# Fitting a nanobody to a MazG-like helical surface

How do you cover a greasy patch when it is ringed with charges? Burying an exposed aromatic ring usually pays, but the arginines, lysines and amides around it need partners for any water they lose. That is the problem posed by our target, a protein with a putative MazG NTP pyrophosphohydrolase catalytic core domain, from unclassified Candidatus Dadabacteria. Every structure and binding effect here is a computed estimate that experiments would have to confirm.

Here is the target: MGGHYFEGEKALERLGDLTELICRIAEGGGIGHEDETLLEELLRDMGSALRERDVPRAKKLVTRMLSDVLGYDQVRARFVMQNHLNKNAGWD

And here is the starting nanobody: QVQLVESGGRLVQTGGSLRLSCAASGDTDSIENMGWFRQAPGKEREFVAAIDLSSGSTYYADSVAGRFTISRDNAKNTVALQMNSLKPEDTAIYYCAAIVDVGADEEEDYWGQGTQVTVSS

This is the structural model for those sequences.
């Protein structure tokens, strides 16, 4: 019973961390006005997804931030997102 | 469910070549993308290469572009990474990964156990 909640909580935390990293990269890269507006919209949706503990939606939003804001191709964005979720899953 | 098994990792000299394979089994018709990551001791696992199985499009990290080639094997359910001009910095455990779309904008990822590549000076 509790194991599923723990895995979901870890995923939400890691997706939040990746979101903060994306924001730092975007600020450092000087993204254009249209990309800033999209990022703000995605961040609002991300806040909602995190509050609702909606892991699939949070994953989709992070992937969109990587692709549509930071310019990663979609395939790489999916792999980068999934790799980040797995980095701290006991990789000692 | 998808299982991934890497093979081909070994010791090679600087400047050498090596070909890694990743065999997928299980529900392989559902796989959309396959790729490779690597992890050197004390470092984070990093993206190496990926291929979109439907389009054949390939993607590479800057550090391997021009030296590594990802391809699908016509023996199906197998992806290869041809690694040329190997450097000591390429020393790592190489992991195969796959992404499956499961509907409703959800996806699942699968990872192999890794194969060790060591490039000696």

Numbering runs sequentially along each chain, with no antibody scheme. At the outset, the nanobody's Asn33, Phe37, Ala50, Ala97 and Ile99 surround the target's Phe79, while its Glu32, Asp101 and Glu107 form salt bridges with the target's Arg78. Each round makes swaps in the nanobody and is compared with the template, meaning the best design so far.

## The CDR3 loop and its neighbors

We begin in CDR3, with glycine 103 to serine, glutamate 106 to aspartate and glutamate 108 to valine. Computed binding goes up. Position 106 still rests against the target's Pro56, positions 103 and 108 have no lasting contact before or after, and the nanobody's Asp105 stops packing against the target's Lys60. These contacts don't explain the gain. All three swaps enter the template.

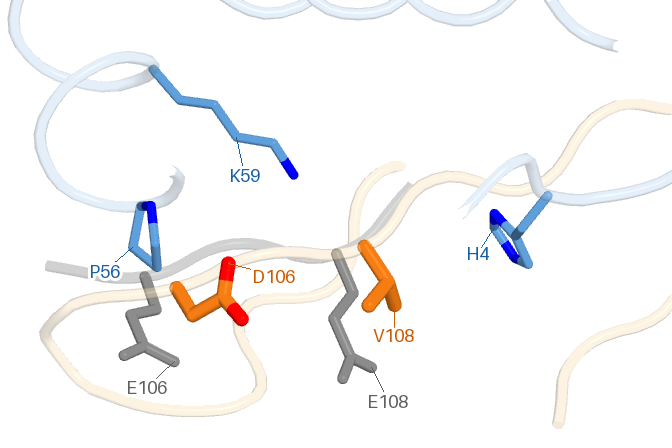
Glutamate 106 to aspartate and glutamate 108 to valine near the target's His4, Pro56 and Lys59, with old side chains gray, new ones orange and target residues blue. These views use one predicted model apiece and draw its polar contacts as dashes; the text counts only contacts that most of the models share.

Round two pairs glycine 35 to glutamine in CDR1 with aspartate 109 to glycine in CDR3. Predicted binding is far weaker, and no reliable complex emerges. In the template, Gly35 grazes the target's Phe79, and Asp109 lies against its Gln82 and hydrogen-bonds to its Asn86. Crowding at one position or lost support at the other could be responsible.

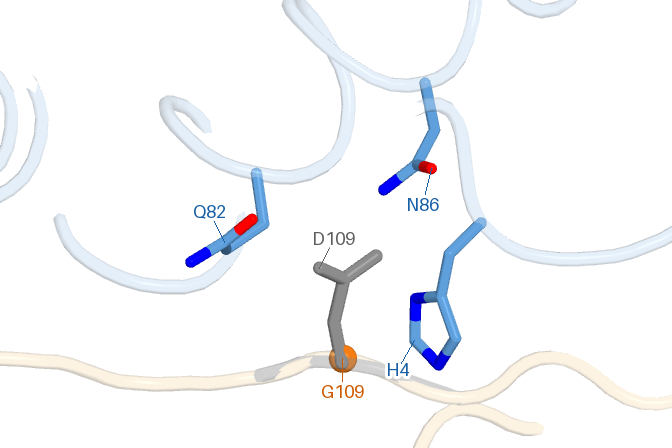
Aspartate 109 to glycine, overlaid on the earlier design's pose, with the target's His4, Gln82 and Asn86.

## Facing the target's Val75, Arg78 and Phe79

Next come glutamate 32 to threonine and methionine 34 to arginine in CDR1, with tyrosine 59 to methionine in CDR2. The calculation strongly disfavors the set and cannot place it with confidence. The swaps remove Glu32's salt bridge to the target's Arg78 and the ring that covers its Asp73 and Val75, while Met34 only brushes its Phe79. We cannot separate their effects.

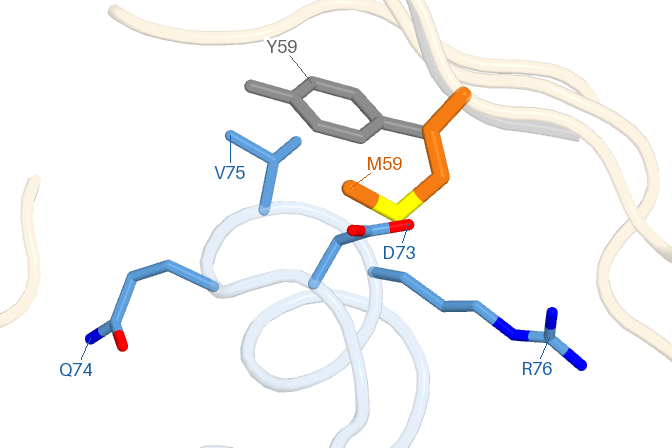
Tyrosine 59 to methionine, overlaid on the earlier design's pose, with the target's Asp73, Val75 and Arg76.

Round four tries alanine 97 to valine and aspartate 101 to serine, both in CDR3. Computed binding drops sharply, leaving no trustworthy pose. Ala97 sits against the target's Phe79, where a branched side chain might fit awkwardly, and serine cannot reproduce Asp101's salt bridge to the target's Arg78. Either explanation is conjecture.

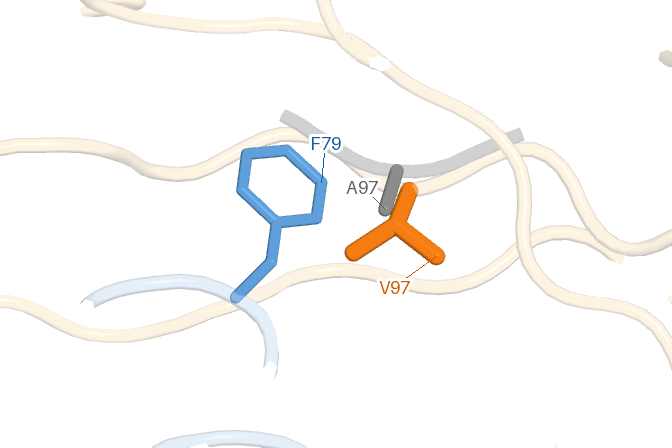
Alanine 97 to valine beside the target's Phe79.

Now take glutamate 32 to threonine and methionine 34 to arginine again, this time with aspartate 101 to alanine. This is expected to reduce affinity greatly, and the placement is again uncertain. Acidic partners of the target's Arg78 disappear just as a positive charge arrives nearby, which may be too much for this template.

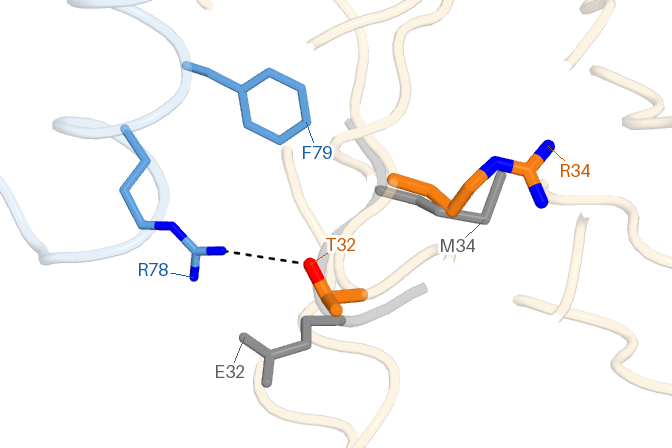
Glutamate 32 to threonine and methionine 34 to arginine, with the target's Arg78 and Phe79.

## From the base of CDR3 to the target's helix

Round six takes aspartate 106 back to glutamate and changes aspartate 109 to glutamate. Predicted binding is weaker. Glu109 keeps the same contacts with the target's Gln82 and Asn86, but Glu106 no longer settles on its Pro56. That hints that the shorter acid suits position 106, although the swap is not isolated.

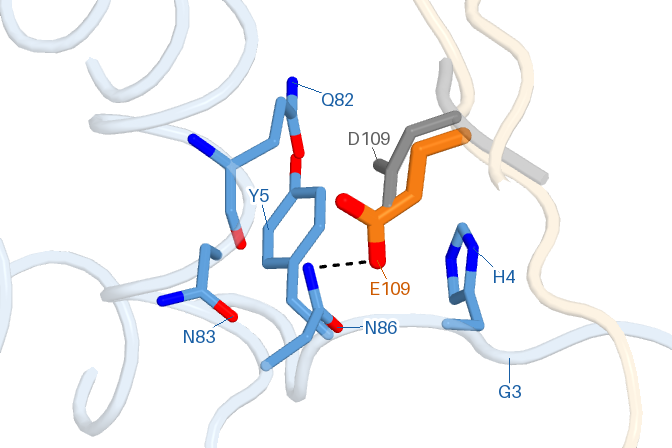
Aspartate 109 to glutamate, with the target's His4, Gln82, Asn83 and Asn86.

Then we have asparagine 33 to tyrosine, alanine 50 to tyrosine in CDR2, and tyrosine 110 to histidine in CDR3. Computed binding goes down steeply. Tyr33 still touches the target's Val75 and Phe79 but lacks asparagine's hydrogen bond to its Arg78. Tyr50 reaches beyond the target's Phe79 to Val75 and Arg76 and hydrogen-bonds to Asp73, while His110 gives up tyrosine's packing on the target's His4.

The nanobody also shifts, taking its Tyr59 off the target's Asp73 and Val75 and breaking its Glu44 salt bridge to the target's Lys87. The added rings seem to gain contacts at the expense of the overall fit.

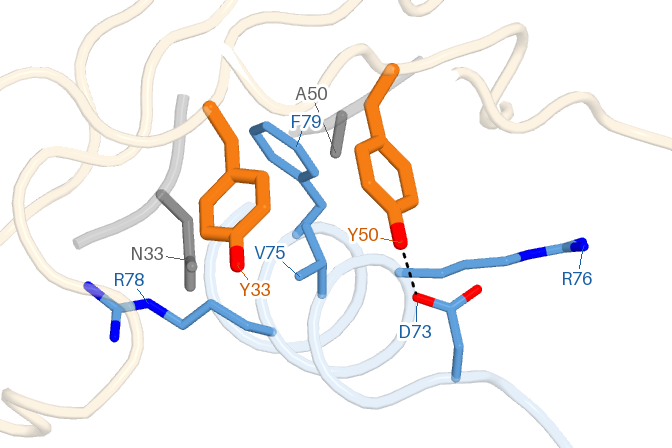
Alanine 50 to tyrosine and asparagine 33 to tyrosine, with the target's Asp73, Val75, Arg76, Arg78 and Phe79.

With methionine 34 to serine and tyrosine 110 to phenylalanine, predicted binding is essentially unchanged. Serine skims the target's Phe79 as methionine does, and Phe110 loses the contact with its His4. Neither original side chain appears essential here, and the template stays.

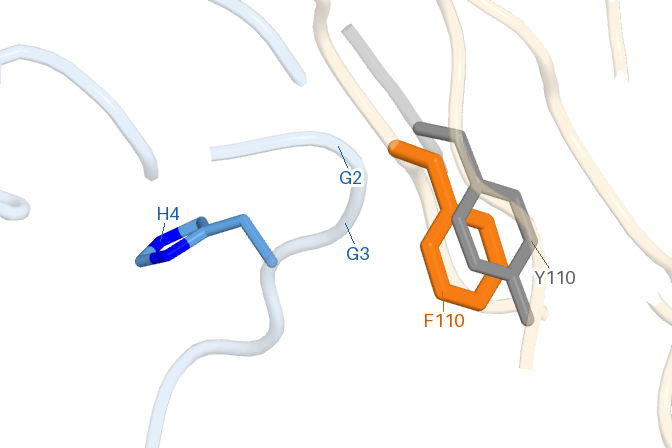
Tyrosine 110 to phenylalanine near the target's Gly2, Gly3 and His4.

Round nine combines aspartate 106 to leucine with aspartate 109 to tryptophan. The pair is heavily disfavored by the calculation, which finds no dependable binding mode. The acids that meet the target's Pro56, Gln82 and Asn86 give way to hydrophobic groups. Leucine may suit that lysine-rich edge poorly, or tryptophan may be too bulky.

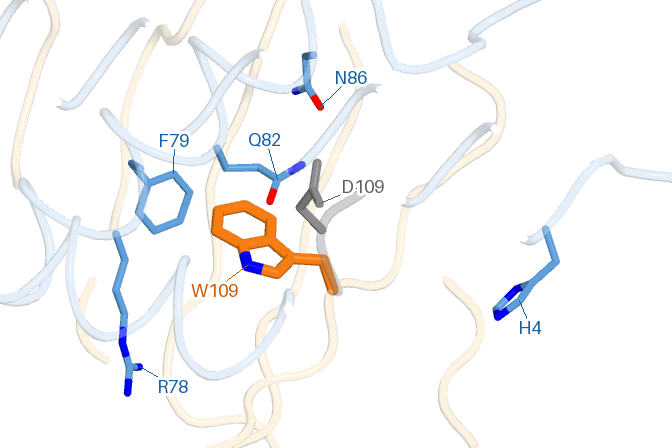
Aspartate 109 to tryptophan, with the target's Arg78, Phe79, Gln82 and Asn86.

What about alanine 104 to aspartate, also in CDR3, with aspartate 109 to leucine? Computed binding holds about level. Position 104 stays at the fringe of the target's Lys60. Leu109 trades the hydrogen bond to the target's Asn86 for packing on its Phe79 and keeps Gln82, which now also bonds to the backbone of the nanobody's Glu107. The trade looks tolerable, but neither swap is kept.

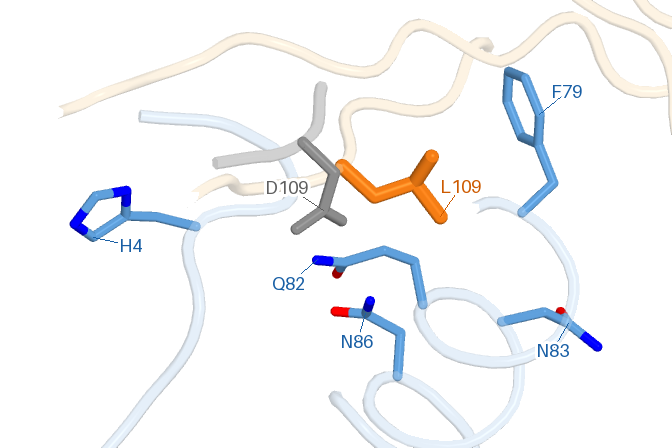
Aspartate 109 to leucine, with the target's Phe79, Gln82, Asn83 and Asn86.

## Where CDR1 and CDR3 meet

Round eleven makes asparagine 33 to histidine and isoleucine 99 to valine, the latter in CDR3. Predicted binding is much weaker, with no credible pose. In the template, both positions touch the target's Arg78 and Phe79, Asn33 by a hydrogen bond to the arginine and packing on the ring. A rigid imidazole and a shortened hydrophobic side chain may each spoil that fit.

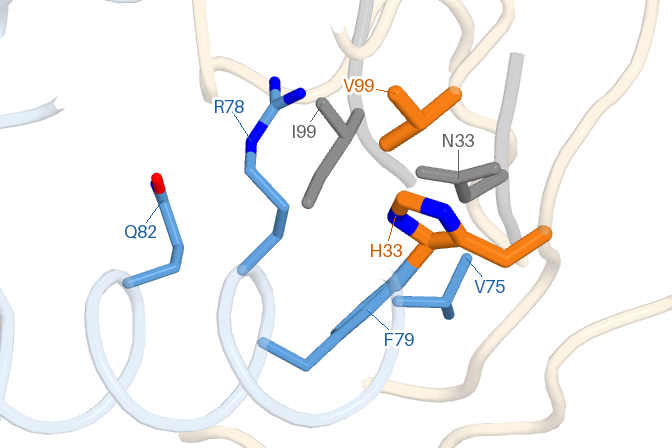
Asparagine 33 to histidine and isoleucine 99 to valine, with the target's Val75, Arg78, Phe79 and Gln82.

Changing asparagine 33 to glutamine and aspartate 109 to glutamine is expected to reduce affinity. Both retain their packing, but Gln33 loses the hydrogen bond to the target's Arg78 and Gln109 loses the one to its Asn86. The nanobody's Glu44 salt bridge also goes, and new contacts elsewhere do not compensate. Even an amide just one carbon longer can miss its partner.

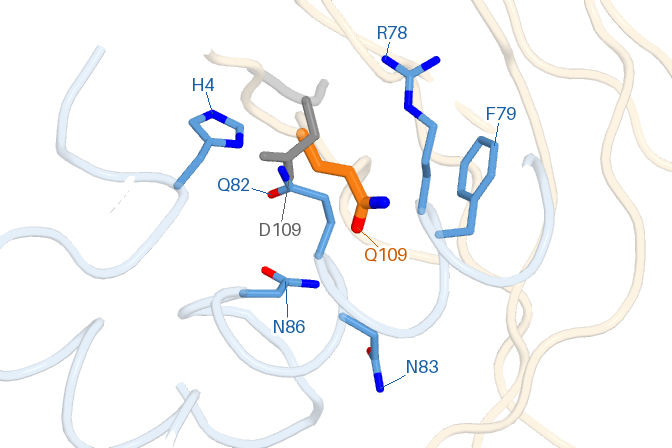
Aspartate 109 to glutamine, with the target's Phe79, Gln82, Asn83 and Asn86.

Round thirteen joins glutamate 32 to threonine with aspartate 109 to leucine, and the calculation favors it. Leu109 again exchanges the target's Asn86 for Phe79 while holding Gln82, and the nanobody's Glu107 backbone again bonds to that glutamine. Yet the target's Arg78 loses its salt bridges to positions 32 and 101 and its hydrogen bond to Asn33, which also leaves the target's Val75.

Better cover for the aromatic ring may outweigh those losses. However, leucine brought no predicted gain alongside Asp104, so the credit belongs to the pair. Both swaps join the template.

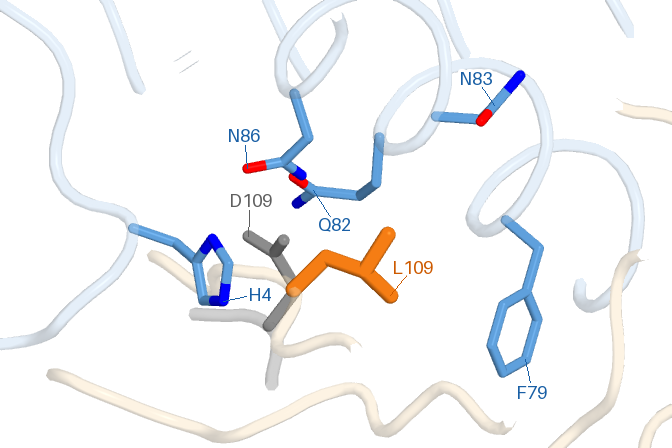
Aspartate 109 to leucine among the target's His4, Phe79, Gln82 and Asn86.

## CDR1, CDR2 and the target's Val75

Next are glycine 35 to leucine and tyrosine 59 to asparagine. Computed binding falls a long way. Leu35 only grazes the target's Val75, and Asn59 replaces firm packing on its Asp73 and Val75 with marginal contact at Asp73 and Arg76. The nanobody's Asn33 and Phe37 come away from the target's Phe79 and Asn83, respectively. Added bulk and a missing ring may together unseat this face.

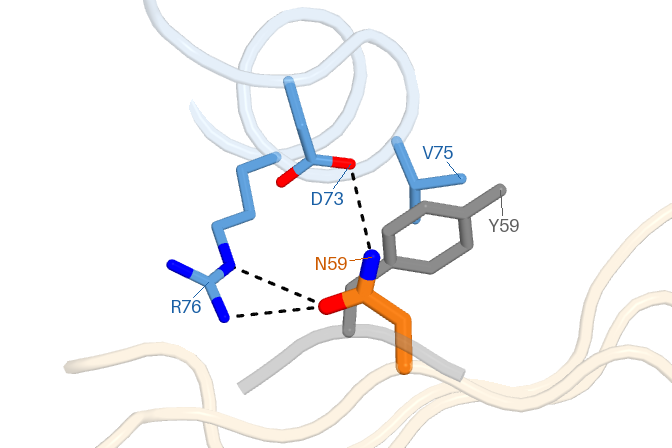
Tyrosine 59 to asparagine, with the target's Asp73, Val75 and Arg76.

Round fifteen brings aspartate 52 to threonine in CDR2 and aspartate 101 to alanine. These are expected to enhance affinity. Neither acid has a steady partner in this template, and of the replacements only Thr52 touches the target, lightly, at Val75. The nanobody's Thr32 and Asn33 now hydrogen-bond to the target's Arg78 and its Tyr110 meets the target's Gly2, though its Glu44 salt bridge is lost. Shedding unpaired charges may make this surface cheaper to bury. We carry both swaps forward.

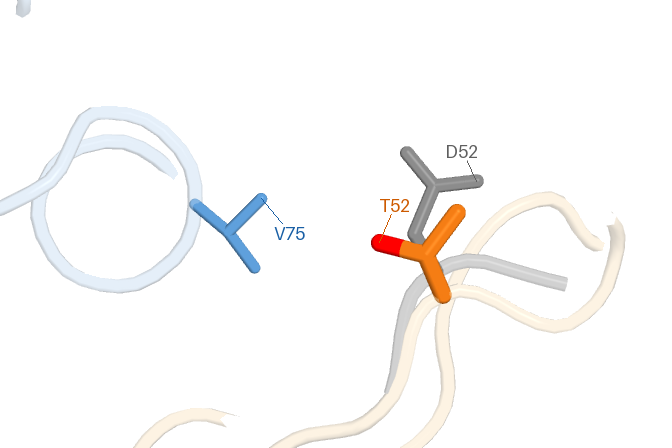
Aspartate 52 to threonine beside the target's Val75.

For serine 30 to arginine and methionine 34 to arginine, both in CDR1, predicted binding hardly moves. Position 30 stays clear of the target, position 34 still just brushes its Phe79, and the nanobody's Tyr110 picks up the target's Tyr5. Notice that this variant contains all three swaps from round five, so their effect evidently depends on the rest of the design. The template is unchanged.

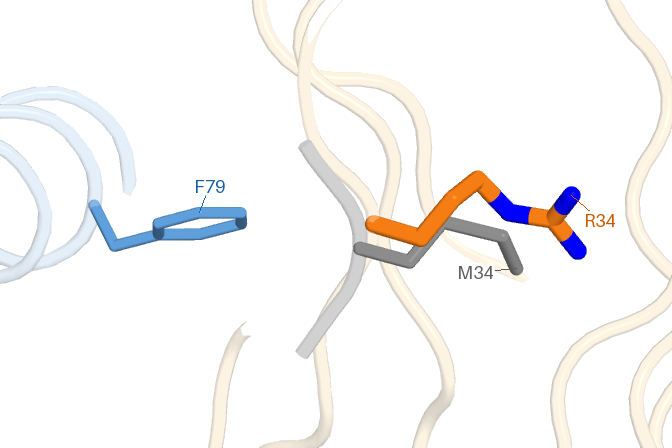
Methionine 34 to arginine near the target's Phe79.

## CDR3 along the target's Phe79 and Gln82

Methionine 34 to leucine with alanine 97 to leucine is disfavored by the calculation. Position 34 remains peripheral. Leu97 keeps the target's Phe79 and reaches its Trp91, and the nanobody's Arg45 gains that tryptophan and a salt bridge to the target's Asp92, while Tyr110 leaves the target's Gly2. The extra contacts don't explain a decline. Since position 34 has tolerated serine and arginine, the bulk at 97 is the likelier cause.

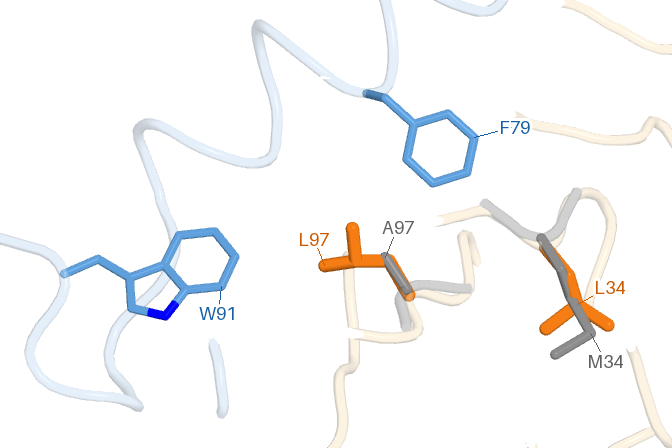
Alanine 97 to leucine and methionine 34 to leucine, with the target's Phe79 and Trp91.

Round eighteen tries glutamate 107 to glycine and tyrosine 110 to lysine. Predicted binding is far weaker. Gly107 keeps the backbone hydrogen bond to the target's Gln82 but loses the one to its Lys59, along with the salt bridge to its Arg78. Lys110 abandons the target's Gly2 and Gly3. The nanobody's Thr32, Val108 and Trp111 also lose contacts, although its Glu44 salt bridge returns. Glu107 plausibly anchors the loop, but the lysine may share the blame.

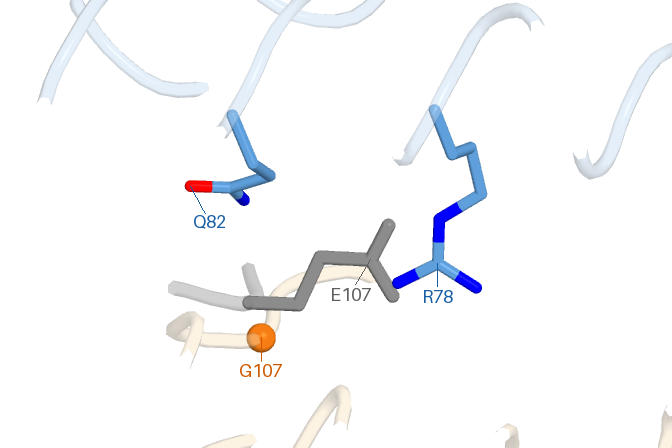
Glutamate 107 to glycine, with the target's Arg78 and Gln82.

With isoleucine 99 to leucine and valine 108 to aspartate, computed binding goes down. Leu99 keeps the target's Arg78 and Phe79 and adds its Gln82. Asp108, however, gives up valine's packing on the target's Tyr5 for glancing polar contacts, and the nanobody's Tyr110 and Trp111 leave the target's Gly2 and Asn86, respectively. A charge probably suits this spot less well than valine, though the swaps are not separated.

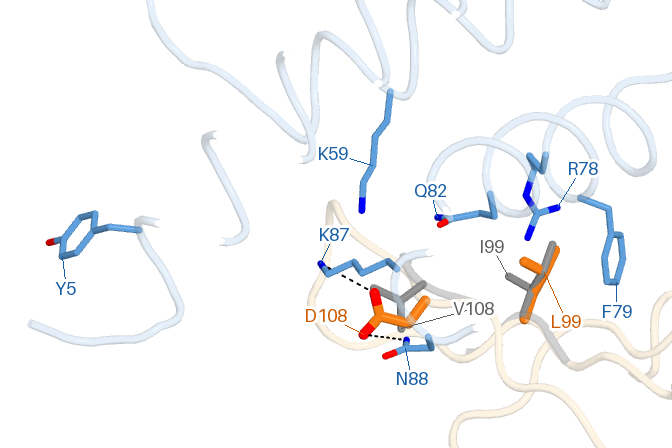
Valine 108 to aspartate and isoleucine 99 to leucine, with the target's Tyr5, Lys59, Arg78, Phe79 and Gln82.

## The whole interface

The best design is the template from round fifteen, carrying Thr32, Thr52, Ala101, Ser103, Asp106, Val108 and Leu109. Its predicted binding is far stronger than the starting nanobody's, and the modelled interface is moderately confident.

Its sequence is: QVQLVESGGRLVQTGGSLRLSCAASGDTDSITNMGWFRQAPGKEREFVAAITLSSGSTYYADSVAGRFTISRDNAKNTVALQMNSLKPEDTAIYYCAAIVAVSADDEVLYWGQGTQVTVSS

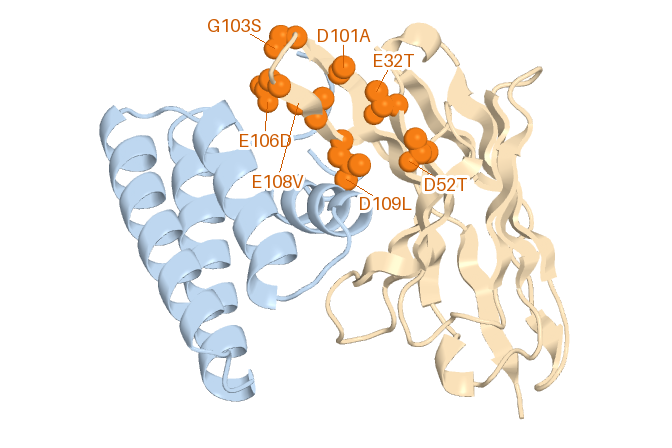
The whole final complex, with the target pale blue, the nanobody pale orange and side chains that differ from the start as orange spheres.

So what does this target want? Remembering that swaps always came in groups, the predictions favor a close, largely nonpolar collar around its Phe79, built from the nanobody's Phe37, Phe47, Ile99 and Leu109, with small residues at 35, 50 and 97. They also favor keeping Tyr59 over the target's Asp73 and Val75.

For the target's Arg78, they favor a salt bridge from Glu107 and short hydrogen-bonding side chains, Thr32 and Asn33. At the rim, Asp106 pairs with the target's Lys59, Val108 and Tyr110 cover its N-terminal loop, and the framework's Arg45 and Trp111 meet its Asn83, Asn86 and Asn88.

The predictions argue against extra bulk around the target's Phe79, larger residues at the nanobody's position 33, stripping Glu107 or Tyr59, and keeping acids that have no partner. They favor a snug fit, with each charge placed where the target can answer it.